A protein surface that mixes exposed hydrocarbon with clustered positive charge poses a double problem: a binder must cover the nonpolar patches while leaving the charged groups either partnered or in water. The target here, a VWFC domain-containing protein from the nematode Steinernema, offered such a surface to an antibody Fv. All structures and binding effects described below were computational predictions, and none was measured.

Target sequence, possibly a single domain of the protein: MNVLIPLFFAVLVSAQAERSYLPGSWSAWTNVCTDVCGLCGTTVRIRRCLAGTCVGDVREDTKERCGPELCPFPRRTCCGSAKPGREGKHIVCVEPANA

Starting Fv: VH: EVQLQESGPSLVKPSQTLSLTCSVTGDSITRDKWSWIRKFPGNKLEYMGYISPDGDTYYHPSLKSRISITRDTSKNQHYLQLSSVTTEDTATYYCANLDKDYWGEGTLVTVSA VL: DIVLTQSPATLSVTPGDSVSLSCRASQSVDLLLHWYQQKSHESPRLLIKYVFILESGIPSRFSGSGSGTDFTLSINSVETEDFGMYFCQQAHGTTLTFGGGTKLEIK

Predicted complex (target, then binder):
């Protein structure tokens, strides 16, 4: 009986420590574009802590532009230096080459 | 510390042009979208429009021919003009940067004969 | 324009109650749905961005949920400073629109 006390104490300490530091469970990242058209938006990626204590950010703002579809009237068709251009069979907002 | 302050007349007669100034301190107006929003009696909010960093504007279609948003980058100010006002334009007017959650204190404008 | 319908229009509660505020969009707004608080004589304040991302400095008793067209702002254990107007706002359409608001008031 006493030979297991050190093991039992180590198990209790480990259980206490694990409860104090339960790892979080993150959702997958989801990409969100801050504007739906004109190449006016940038990509933000977001996630949620599903369980436990999560370490890290729920949100990351990127500089990657997104939302290349042409904006409908009354908005300007494309933002900034972007202009209508072909991408495959679709007309979307693109940055001019060597712009 | 960024601060936005609306200024202009608090009383405007029908058919006149409402003109408001947003003075911005602590940040440059050339780098962000700057918006006007108004709150009607009864707590309804209406997004009016913006001016973008490159000077382009967007206006809510319901205001299209009556609204103008301009700026003076040397004074770090942007402006709202709303022409041909009626009593239905009575509201508290806010300037804002919605991306950064900056808001002015708001200014009540009453349109009354 | 995308119409945001908030319900109820008024919600009377006692501090300590937990509440849910509804926002329904006339068409999908993806995750571009945000929540603002406006107390009497104050400017609006952003609470939640992208449906469920709490803004810095906002108490954890606030949370958001939903997707597509149906969204909820929840307040666990309402505090006296929480009374005021709550607005949802969408940034998906060609113009930004606000909901009609929910007034949270003391019973």
């Amino acid at each position: 009986m006493n030979v297991l006390i050190p093991l039992f104490f180590a198990v209790l300490v480990s259980a206490q420590a694990e409860r104090s530091y339960l790892p979080g469970s993150w959702s997958a990242w989801t990409n969100v574009c801050t504007d739906v058209c004109g190449l006016c938006g940038t990509t933000v990626r977001i996630r949620r802590c599903l369980a436990g204590t999560c370490v890290g950010d729920v949100r990351e703002d990127t500089k990657e532009r997104c939302g290349p579809e042409l904006c409908p009237f009354p908005r300007r068709t494309c933002c900034g230096s972007a202009k209508p251009g072909r991408e495959g069979k679709h007309i979307v907002c693109v940055e001019p080459a060597n712009a | 510390e960024v601060q936005l302050q609306e200024s202009g007349p608090s009383l405007v007669k029908p058919s006149q042009t409402l003109s408001l100034t947003c003075s911005v301190t602590g940040d440059s107006i050339t780098r962000d979208k700057w918006s006007w929003i108004r709150k009607f009696p009864g707590n309804k909010l209406e997004y009016m429009g913006y001016i973008s960093p490159d000077g382009d504007t967007y206006y809510h279609p319901s205001l299209k021919s009556r609204i103008s948003i301009t700026r003076d980058t040397s004074k770090n100010q942007h402006y709202l003009q709303l022409s041909s006002v009626t009593t239905e334009d009575t509201a508290t007017y806010y300037c804002a940067n919605l991306d950064k959650d900056y808001w002015g204190e708001g200014t009540l404008v009453t349109v009354s004969a | 324009d995308i119409v945001l319908t908030q319900s109820p229009a008024t919600l009377s509660v006692t501090p300590g109650d937990s509440v849910s505020l509804s926002c329904r969009a006339s068409q999908s707004v993806d995750l571009l749905l945000h929540w603002y608080q406006q107390k009497s004589h104050e400017s609006p304040r952003l609470l939640i961005k992208y449906v469920f991302i709490l803004e810095s400095g906002i108490p954890s008793r606030f949370s958001g949920s939903g997707s597509g067209t149906d969204f909820t702002l929840s307040i666990n254990s309402v505090e006296t400073e929480d009374f005021g107007m709550y607005f949802c706002q969408q940034a998906h359409g060609t113009t930004l629109t606000f909901g009609g608001g929910t007034k949270l008031e003391i019973k």

Numbering is sequential along each chain. Binder residues carry HC or LC for the heavy or light chain, and unprefixed residues belong to the target. In the starting model, the LC covered the strand residues Val32, Val44 and Ile46 and reached Arg59, while the HC faced the loop residues Asp35, Pro74, Arg75 and Arg76. Each round was compared with the parent sequence, the best design up to that point.

## Round 1: HC Y50F

HC Tyr50, in CDR-H2, only grazed Arg75. Removing its hydroxyl made the design far less likely to bind, by the model, and no reliable pose remained. So faint a contact did not explain the loss; the hydroxyl may have helped organize the binder's own surface.

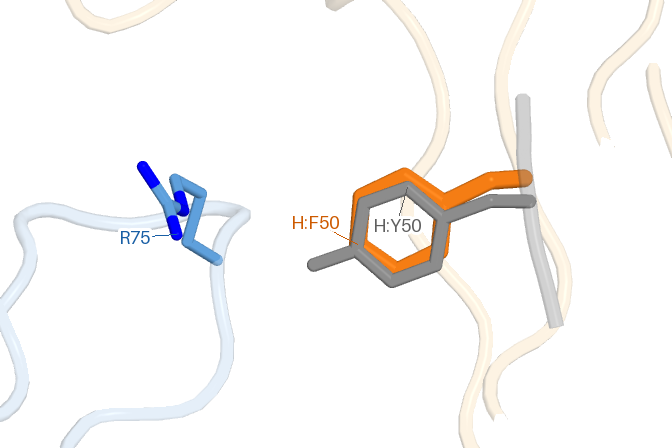
HC Y50F beside Arg75, with the old side chain gray, the new one orange and target residues blue. Throughout, dashed lines are the polar contacts of just the one model drawn; the text goes by what most predictions agree on, which may be fewer bonds.

## Round 2: LC T94E

LC Thr94, in CDR-L3, rested against Pro72. With glutamate there, the modelled interface deteriorated sharply and the binder could not be placed with confidence. A carboxylate is costly to strip of water, and a proline ring would have offered little in return.

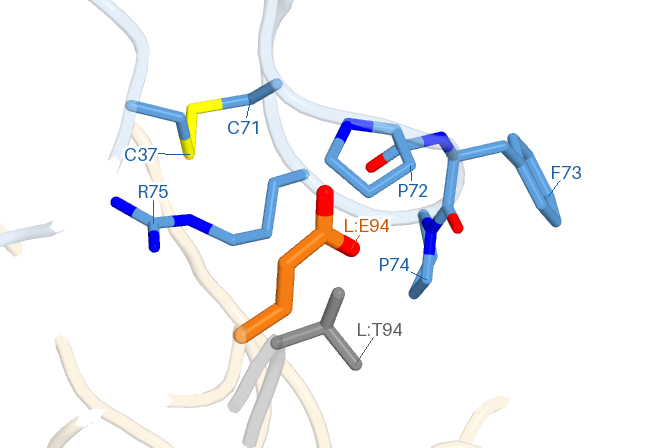
LC T94E, overlaid on the parent's pose, with Cys37 and Cys71 through Arg75.

## Round 3: LC Y50E + E55D + T94S

LC Tyr50 of CDR-L2 covered Val32, Val44 and Ile46, LC Glu55 formed a salt bridge with Arg59, and LC Thr94 met Pro72. The variant came out far behind in the prediction, without a dependable pose. Putting charge on the nonpolar patch was a plausible cause, although the substitutions were not separated.

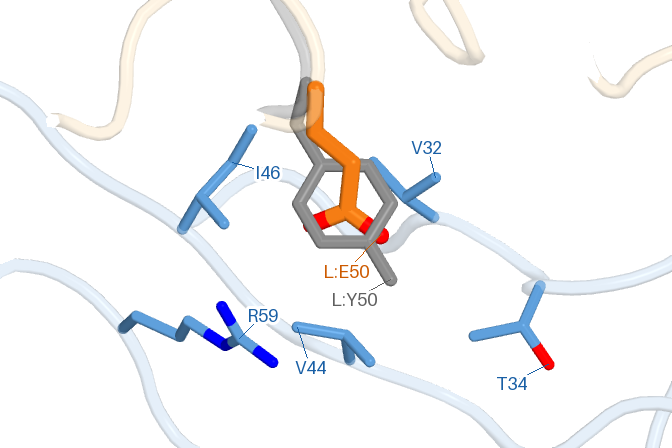
LC Y50E, overlaid on the parent's pose, with Val32, Thr34, Val44, Ile46 and Arg59.

## Round 4: LC L32V + I53L + E55D

LC Leu32 lay against the target's Val32, LC Ile53 against Ile46, Val58 and Arg59, and LC Glu55 paired with Arg59. Predicted affinity was essentially unchanged, and the parent was kept. LC Leu53 preserved the packing, but LC Val32 only brushed Val32 and Cys33, and the shorter LC Asp55 had no lasting partner. The salt bridge therefore seemed dispensable in this combination.

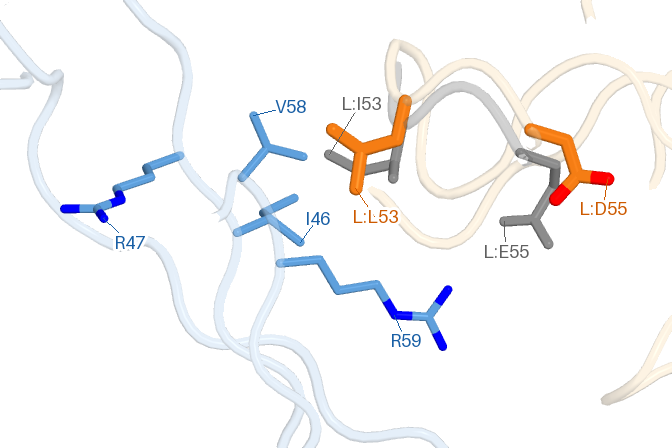
LC I53L + E55D with Ile46, Arg47, Val58 and Arg59.

## Round 5: LC T94H

Histidine replaced LC Thr94, the neighbor of Pro72. The design was about as likely to bind as before, by the model, and was not adopted. LC His94 reached Val36 and Cys37 as well as Pro72, and LC Tyr50 gained contact with Arg59. The site apparently tolerated a largely uncharged ring better than glutamate, but wider contact brought no advantage.

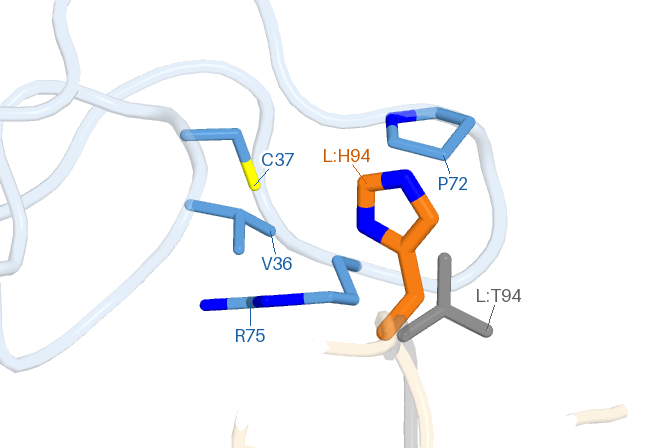
LC T94H with Val36, Cys37, Pro72 and Arg75.

## Round 6: HC D56I + LC Y50E + LC F52L

HC Asp56 packed against Arg76 and formed a salt bridge with it, LC Tyr50 covered the nonpolar patch, and LC Phe52 lay on Ile46 and Arg48. This combination was expected to be a much weaker binder, and no credible complex emerged. An ion pair and both aromatic rings had gone together, so the blame could not be apportioned.

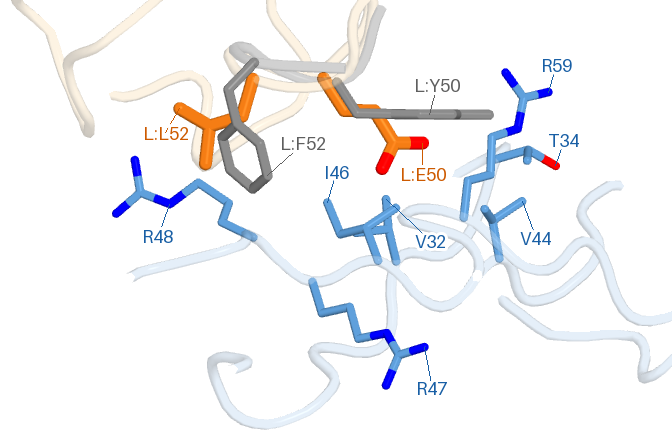
LC Y50E + F52L, overlaid on the parent's pose, with Val32, Thr34, Val44, Ile46, Arg47, Arg48 and Arg59.

## Round 7: HC D54I

HC Asp54, in CDR-H2, also formed a salt bridge with Arg76. Isoleucine in its place was expected to reduce affinity greatly, and the pose became uncertain. A branched hydrocarbon probably suited this polar spot poorly, offering the arginine neither countercharge nor hydrogen bonds.

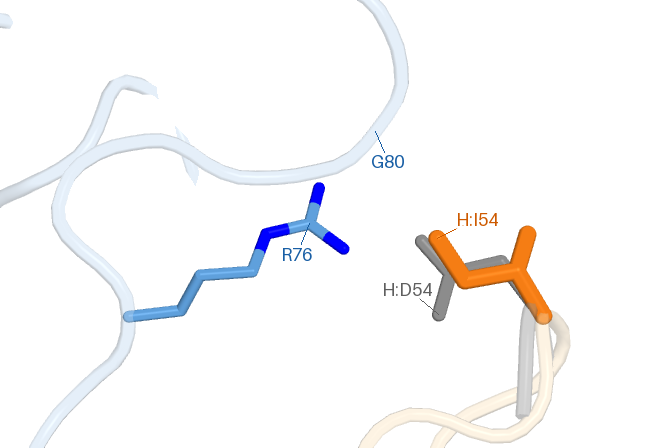
HC D54I, overlaid on the parent's pose, with Arg76 and Gly80.

## Round 8: LC I53Y

LC Ile53, in CDR-L2, fitted against Ile46, Val58 and Arg59. The tyrosine variant fell far behind in the prediction and had no well-defined placement. Since leucine had been accommodated in round 4, the likely difficulty was the bulk of a rigid ring in limited space.

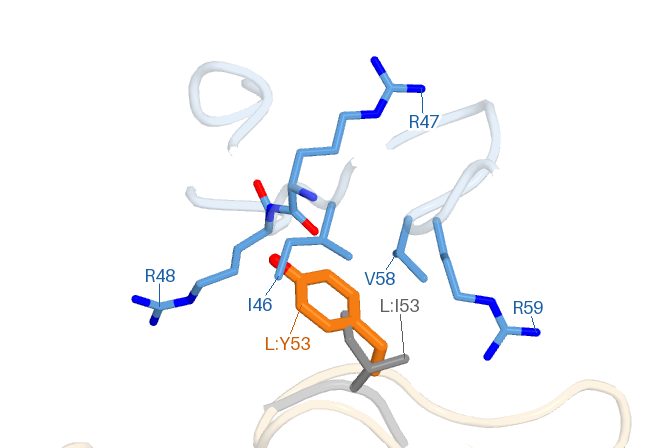
LC I53Y with Ile46, Arg47, Arg48, Val58 and Arg59.

## Round 9: LC L32I + F52Y + T94W

The original LC Leu32 touched Val32, LC Phe52 touched Ile46 and Arg48, and LC Thr94 touched Pro72. The modelled interface deteriorated severely, leaving no trustworthy pose. Tryptophan may have been too large beside Pro72, but this round alone could not single out a substitution.

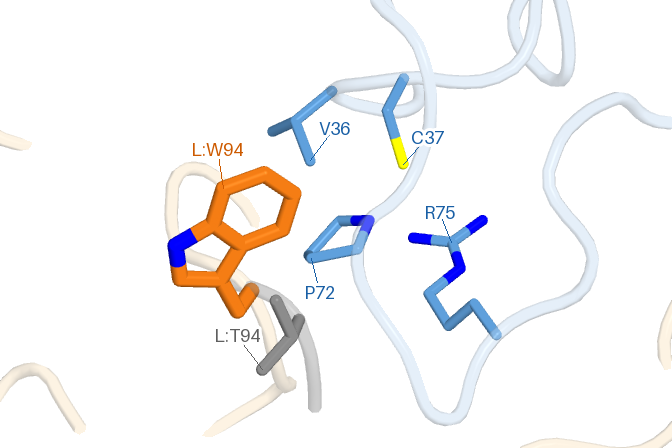
LC T94W with Val36, Cys37, Pro72 and Arg75.

## Round 10: LC F52Y

LC Phe52, lying on Ile46 and Arg48 in CDR-L2, now received its hydroxyl with no other change. The substitution was expected to enhance affinity, and the variant became the parent sequence. LC Tyr52 kept the same partners, so contacts alone did not account for the gain; a ring with a polar tip may have suited the boundary between hydrocarbon and arginine. The loss in round 9 thus probably involved its other substitutions.

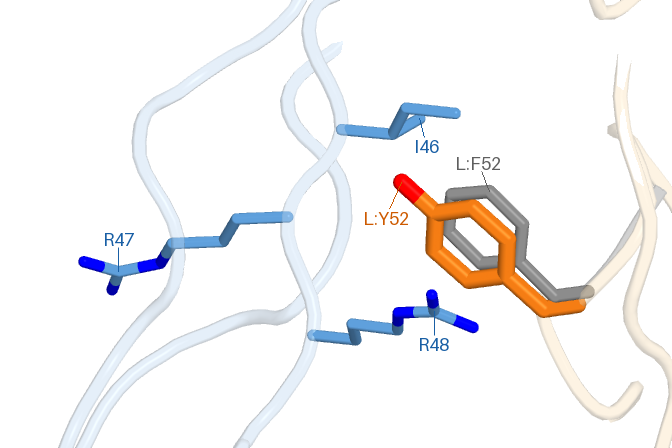
LC F52Y with Ile46, Arg47 and Arg48.

## Round 11: HC D54E

In the new parent, HC Asp54 paired with Arg76 and hydrogen-bonded to the backbone of Gly80. Glutamate came out level in the prediction, so the parent stood. HC Glu54 lay against Gly80 without either polar interaction. Set beside round 7, this suggested that acidic or polar character mattered more than the particular salt bridge.

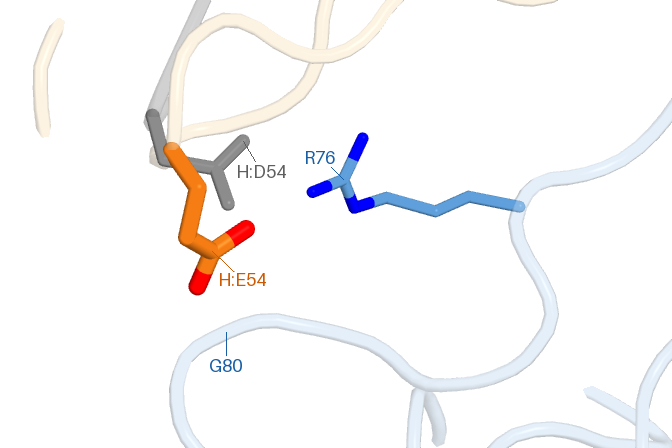
HC D54E with Arg76 and Gly80.

## Round 12: HC Y50F + LC Y52Q + LC I53K

HC Tyr50 skimmed Arg75, LC Tyr52 lay on Ile46 and Arg48, and LC Ile53 on Ile46 and Val58. By the model, the variant was much less likely to bind, and its orientation was unresolved. HC Y50F had been damaging alone and might have sufficed, though losing a ring and adding lysine near the target's arginines could have contributed.

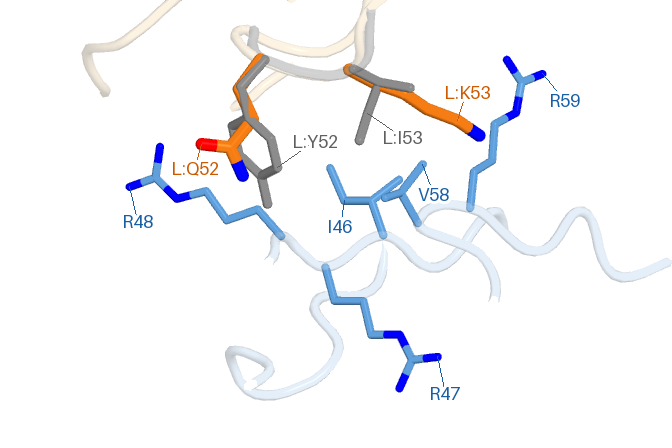
LC Y52Q + I53K, overlaid on the parent's pose, with Ile46, Arg47, Arg48, Val58 and Arg59.

## Round 13: HC D56L + LC L31Y + LC Y50K

HC Asp56 was paired with Arg76, LC Leu31 of CDR-L1 touched Thr30, Val32 and Ile46, and LC Tyr50 covered Val32, Val44 and Ile46. A far weaker binder was expected, with no convincing pose. The lost ion pair, crowding at LC position 31 and a charge on the nonpolar patch were all possible causes.

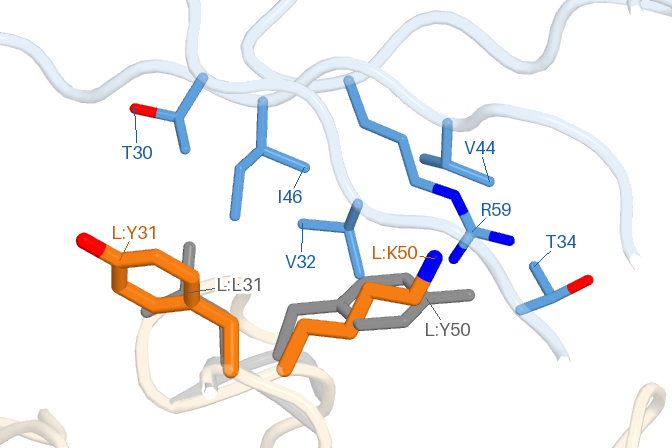
LC Y50K + L31Y, overlaid on the parent's pose, with Thr30, Val32, Thr34, Val44, Ile46 and Arg59.

## Round 14: LC Y50M + Y52N + T94H

LC Tyr50 and LC Tyr52 together spanned the surface from Val32 to Arg48, while LC Thr94 now leaned on Arg75. The prediction put this variant far behind and gave it no settled position. LC T94H had been neutral earlier, so suspicion fell on the loss of the CDR-L2 rings, whose flat faces methionine and asparagine could not reproduce.

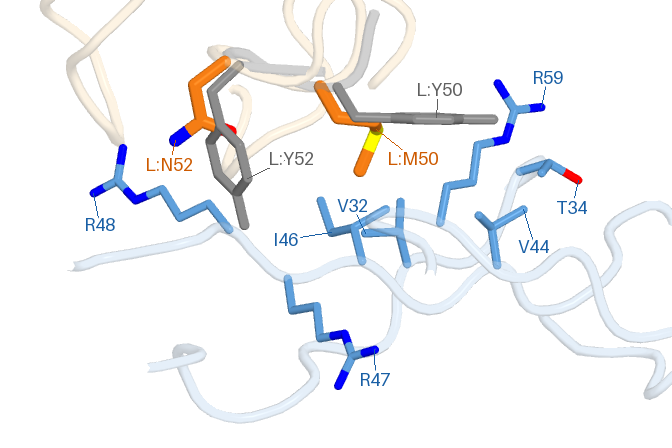
LC Y50M + Y52N, overlaid on the parent's pose, with Val32, Thr34, Val44, Ile46, Arg47, Arg48 and Arg59.

## Round 15: LC I53V

LC Ile53, in contact with Ile46 and Val58, was shortened by one carbon. The modelled interface improved, and the substitution was carried forward. LC Val53 stayed on Ile46 and met Arg59 instead of Val58. Together with the tyrosine result, this pointed to a tight site where a compact aliphatic group let the neighboring surfaces settle.

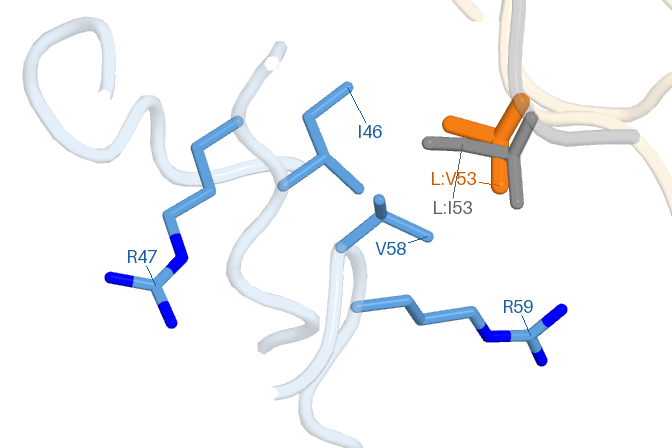
LC I53V with Ile46, Arg47, Val58 and Arg59.

## Round 16: HC D54E + LC Y50W + LC A91G

HC Asp54 paired with Arg76, LC Tyr50 covered Val32, Val44 and Ile46, and LC Ala91 of CDR-L3 had no persistent target contact. The variant was expected to be a stronger binder, and all three substitutions entered the parent sequence. LC Trp50 held the patch and extended to Arg59, HC Glu54 lay on Gly80, and LC Gly91 stayed clear of the target. The broader indole was an attractive explanation, given that HC D54E had been neutral alone, but an indirect effect of the glycine could not be excluded.

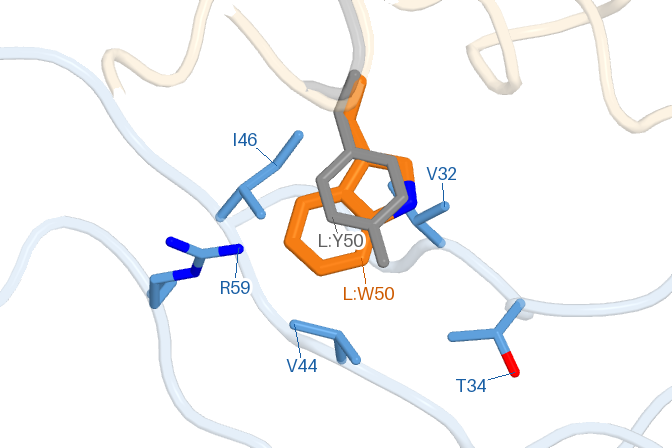
LC Y50W with Val32, Thr34, Val44, Ile46 and Arg59.

## Round 17: HC Y58V

HC Tyr58, in CDR-H2, lay across Pro74 and Arg75. Valine came out ahead in the prediction and was retained. It kept both partners, while HC Glu54 gained contact with Arg76 and HC Lys33 recovered its starting salt bridge to Asp35, along with an unfavorable proximity to Arg75. The smaller side chain may have let the HC seat more closely against these loops.

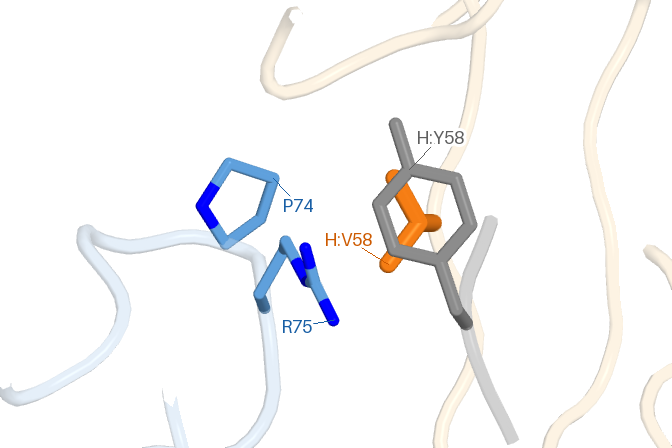
HC Y58V with Pro74 and Arg75.

## Round 18: HC Y50N

HC Tyr50 still made only glancing contact with Arg75. Asparagine was expected to reduce affinity, and the parent was kept. HC Asn50 had no steady target contact, HC Lys33 moved out of range of Asp35 and Arg75, and HC Val58 lost Pro74. Since phenylalanine had also fared badly, the whole phenol, ring and hydroxyl together, probably supported the neighboring side chains.

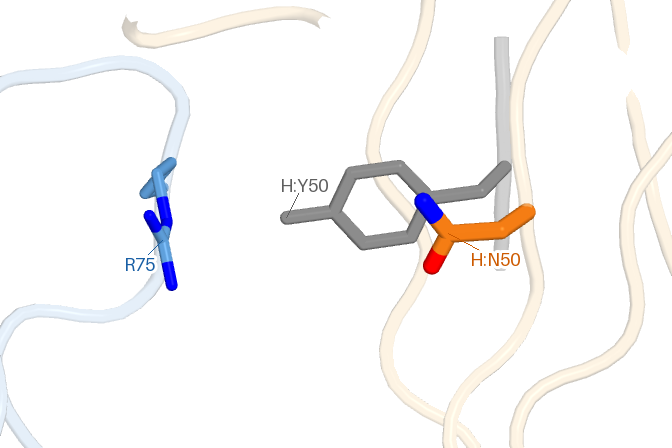
HC Y50N beside Arg75.

## What the predictions favored

The best design was that of round 17, carrying HC D54E + Y58V and LC Y50W + F52Y + I53V + A91G. It came out far ahead of the start in the prediction, with a confidently modelled interface.

Final Fv: VH: EVQLQESGPSLVKPSQTLSLTCSVTGDSITRDKWSWIRKFPGNKLEYMGYISPEGDTVYHPSLKSRISITRDTSKNQHYLQLSSVTTEDTATYYCANLDKDYWGEGTLVTVSA VL: DIVLTQSPATLSVTPGDSVSLSCRASQSVDLLLHWYQQKSHESPRLLIKWVYVLESGIPSRFSGSGSGTDFTLSINSVETEDFGMYFCQQGHGTTLTFGGGTKLEIK

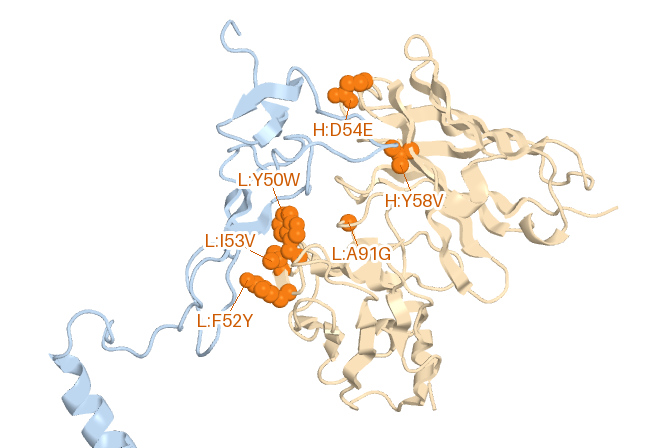
The whole final complex, with the target pale blue, the binder pale orange and side chains differing from the start as orange spheres.

On the LC side, the predictions favored aromatic cover with a small aliphatic neighbor: LC Trp50 over Val32, Val44, Ile46 and Arg59, LC Tyr52 along Ile46, Arg47 and Arg48, and LC Val53 against Ile46. LC Leu31 and LC Leu32 flanked this patch, and LC Glu55 supplied a salt bridge to Arg59 that seemed less critical.

On the HC side, they favored acidic residues at positions 54 and 56 facing Arg76, a compact valine at 58 against Pro74 and Arg75, and an intact tyrosine at 50, with HC Lys33 paired to Asp35.

The clearest changes to avoid were isoleucine at HC 54, tyrosine at LC 53, glutamate at LC 94, and phenylalanine or asparagine at HC 50. Nonaromatic residues at LC 50 or 52 and hydrocarbon at HC 56 also accompanied large predicted losses, although only in combination with other substitutions.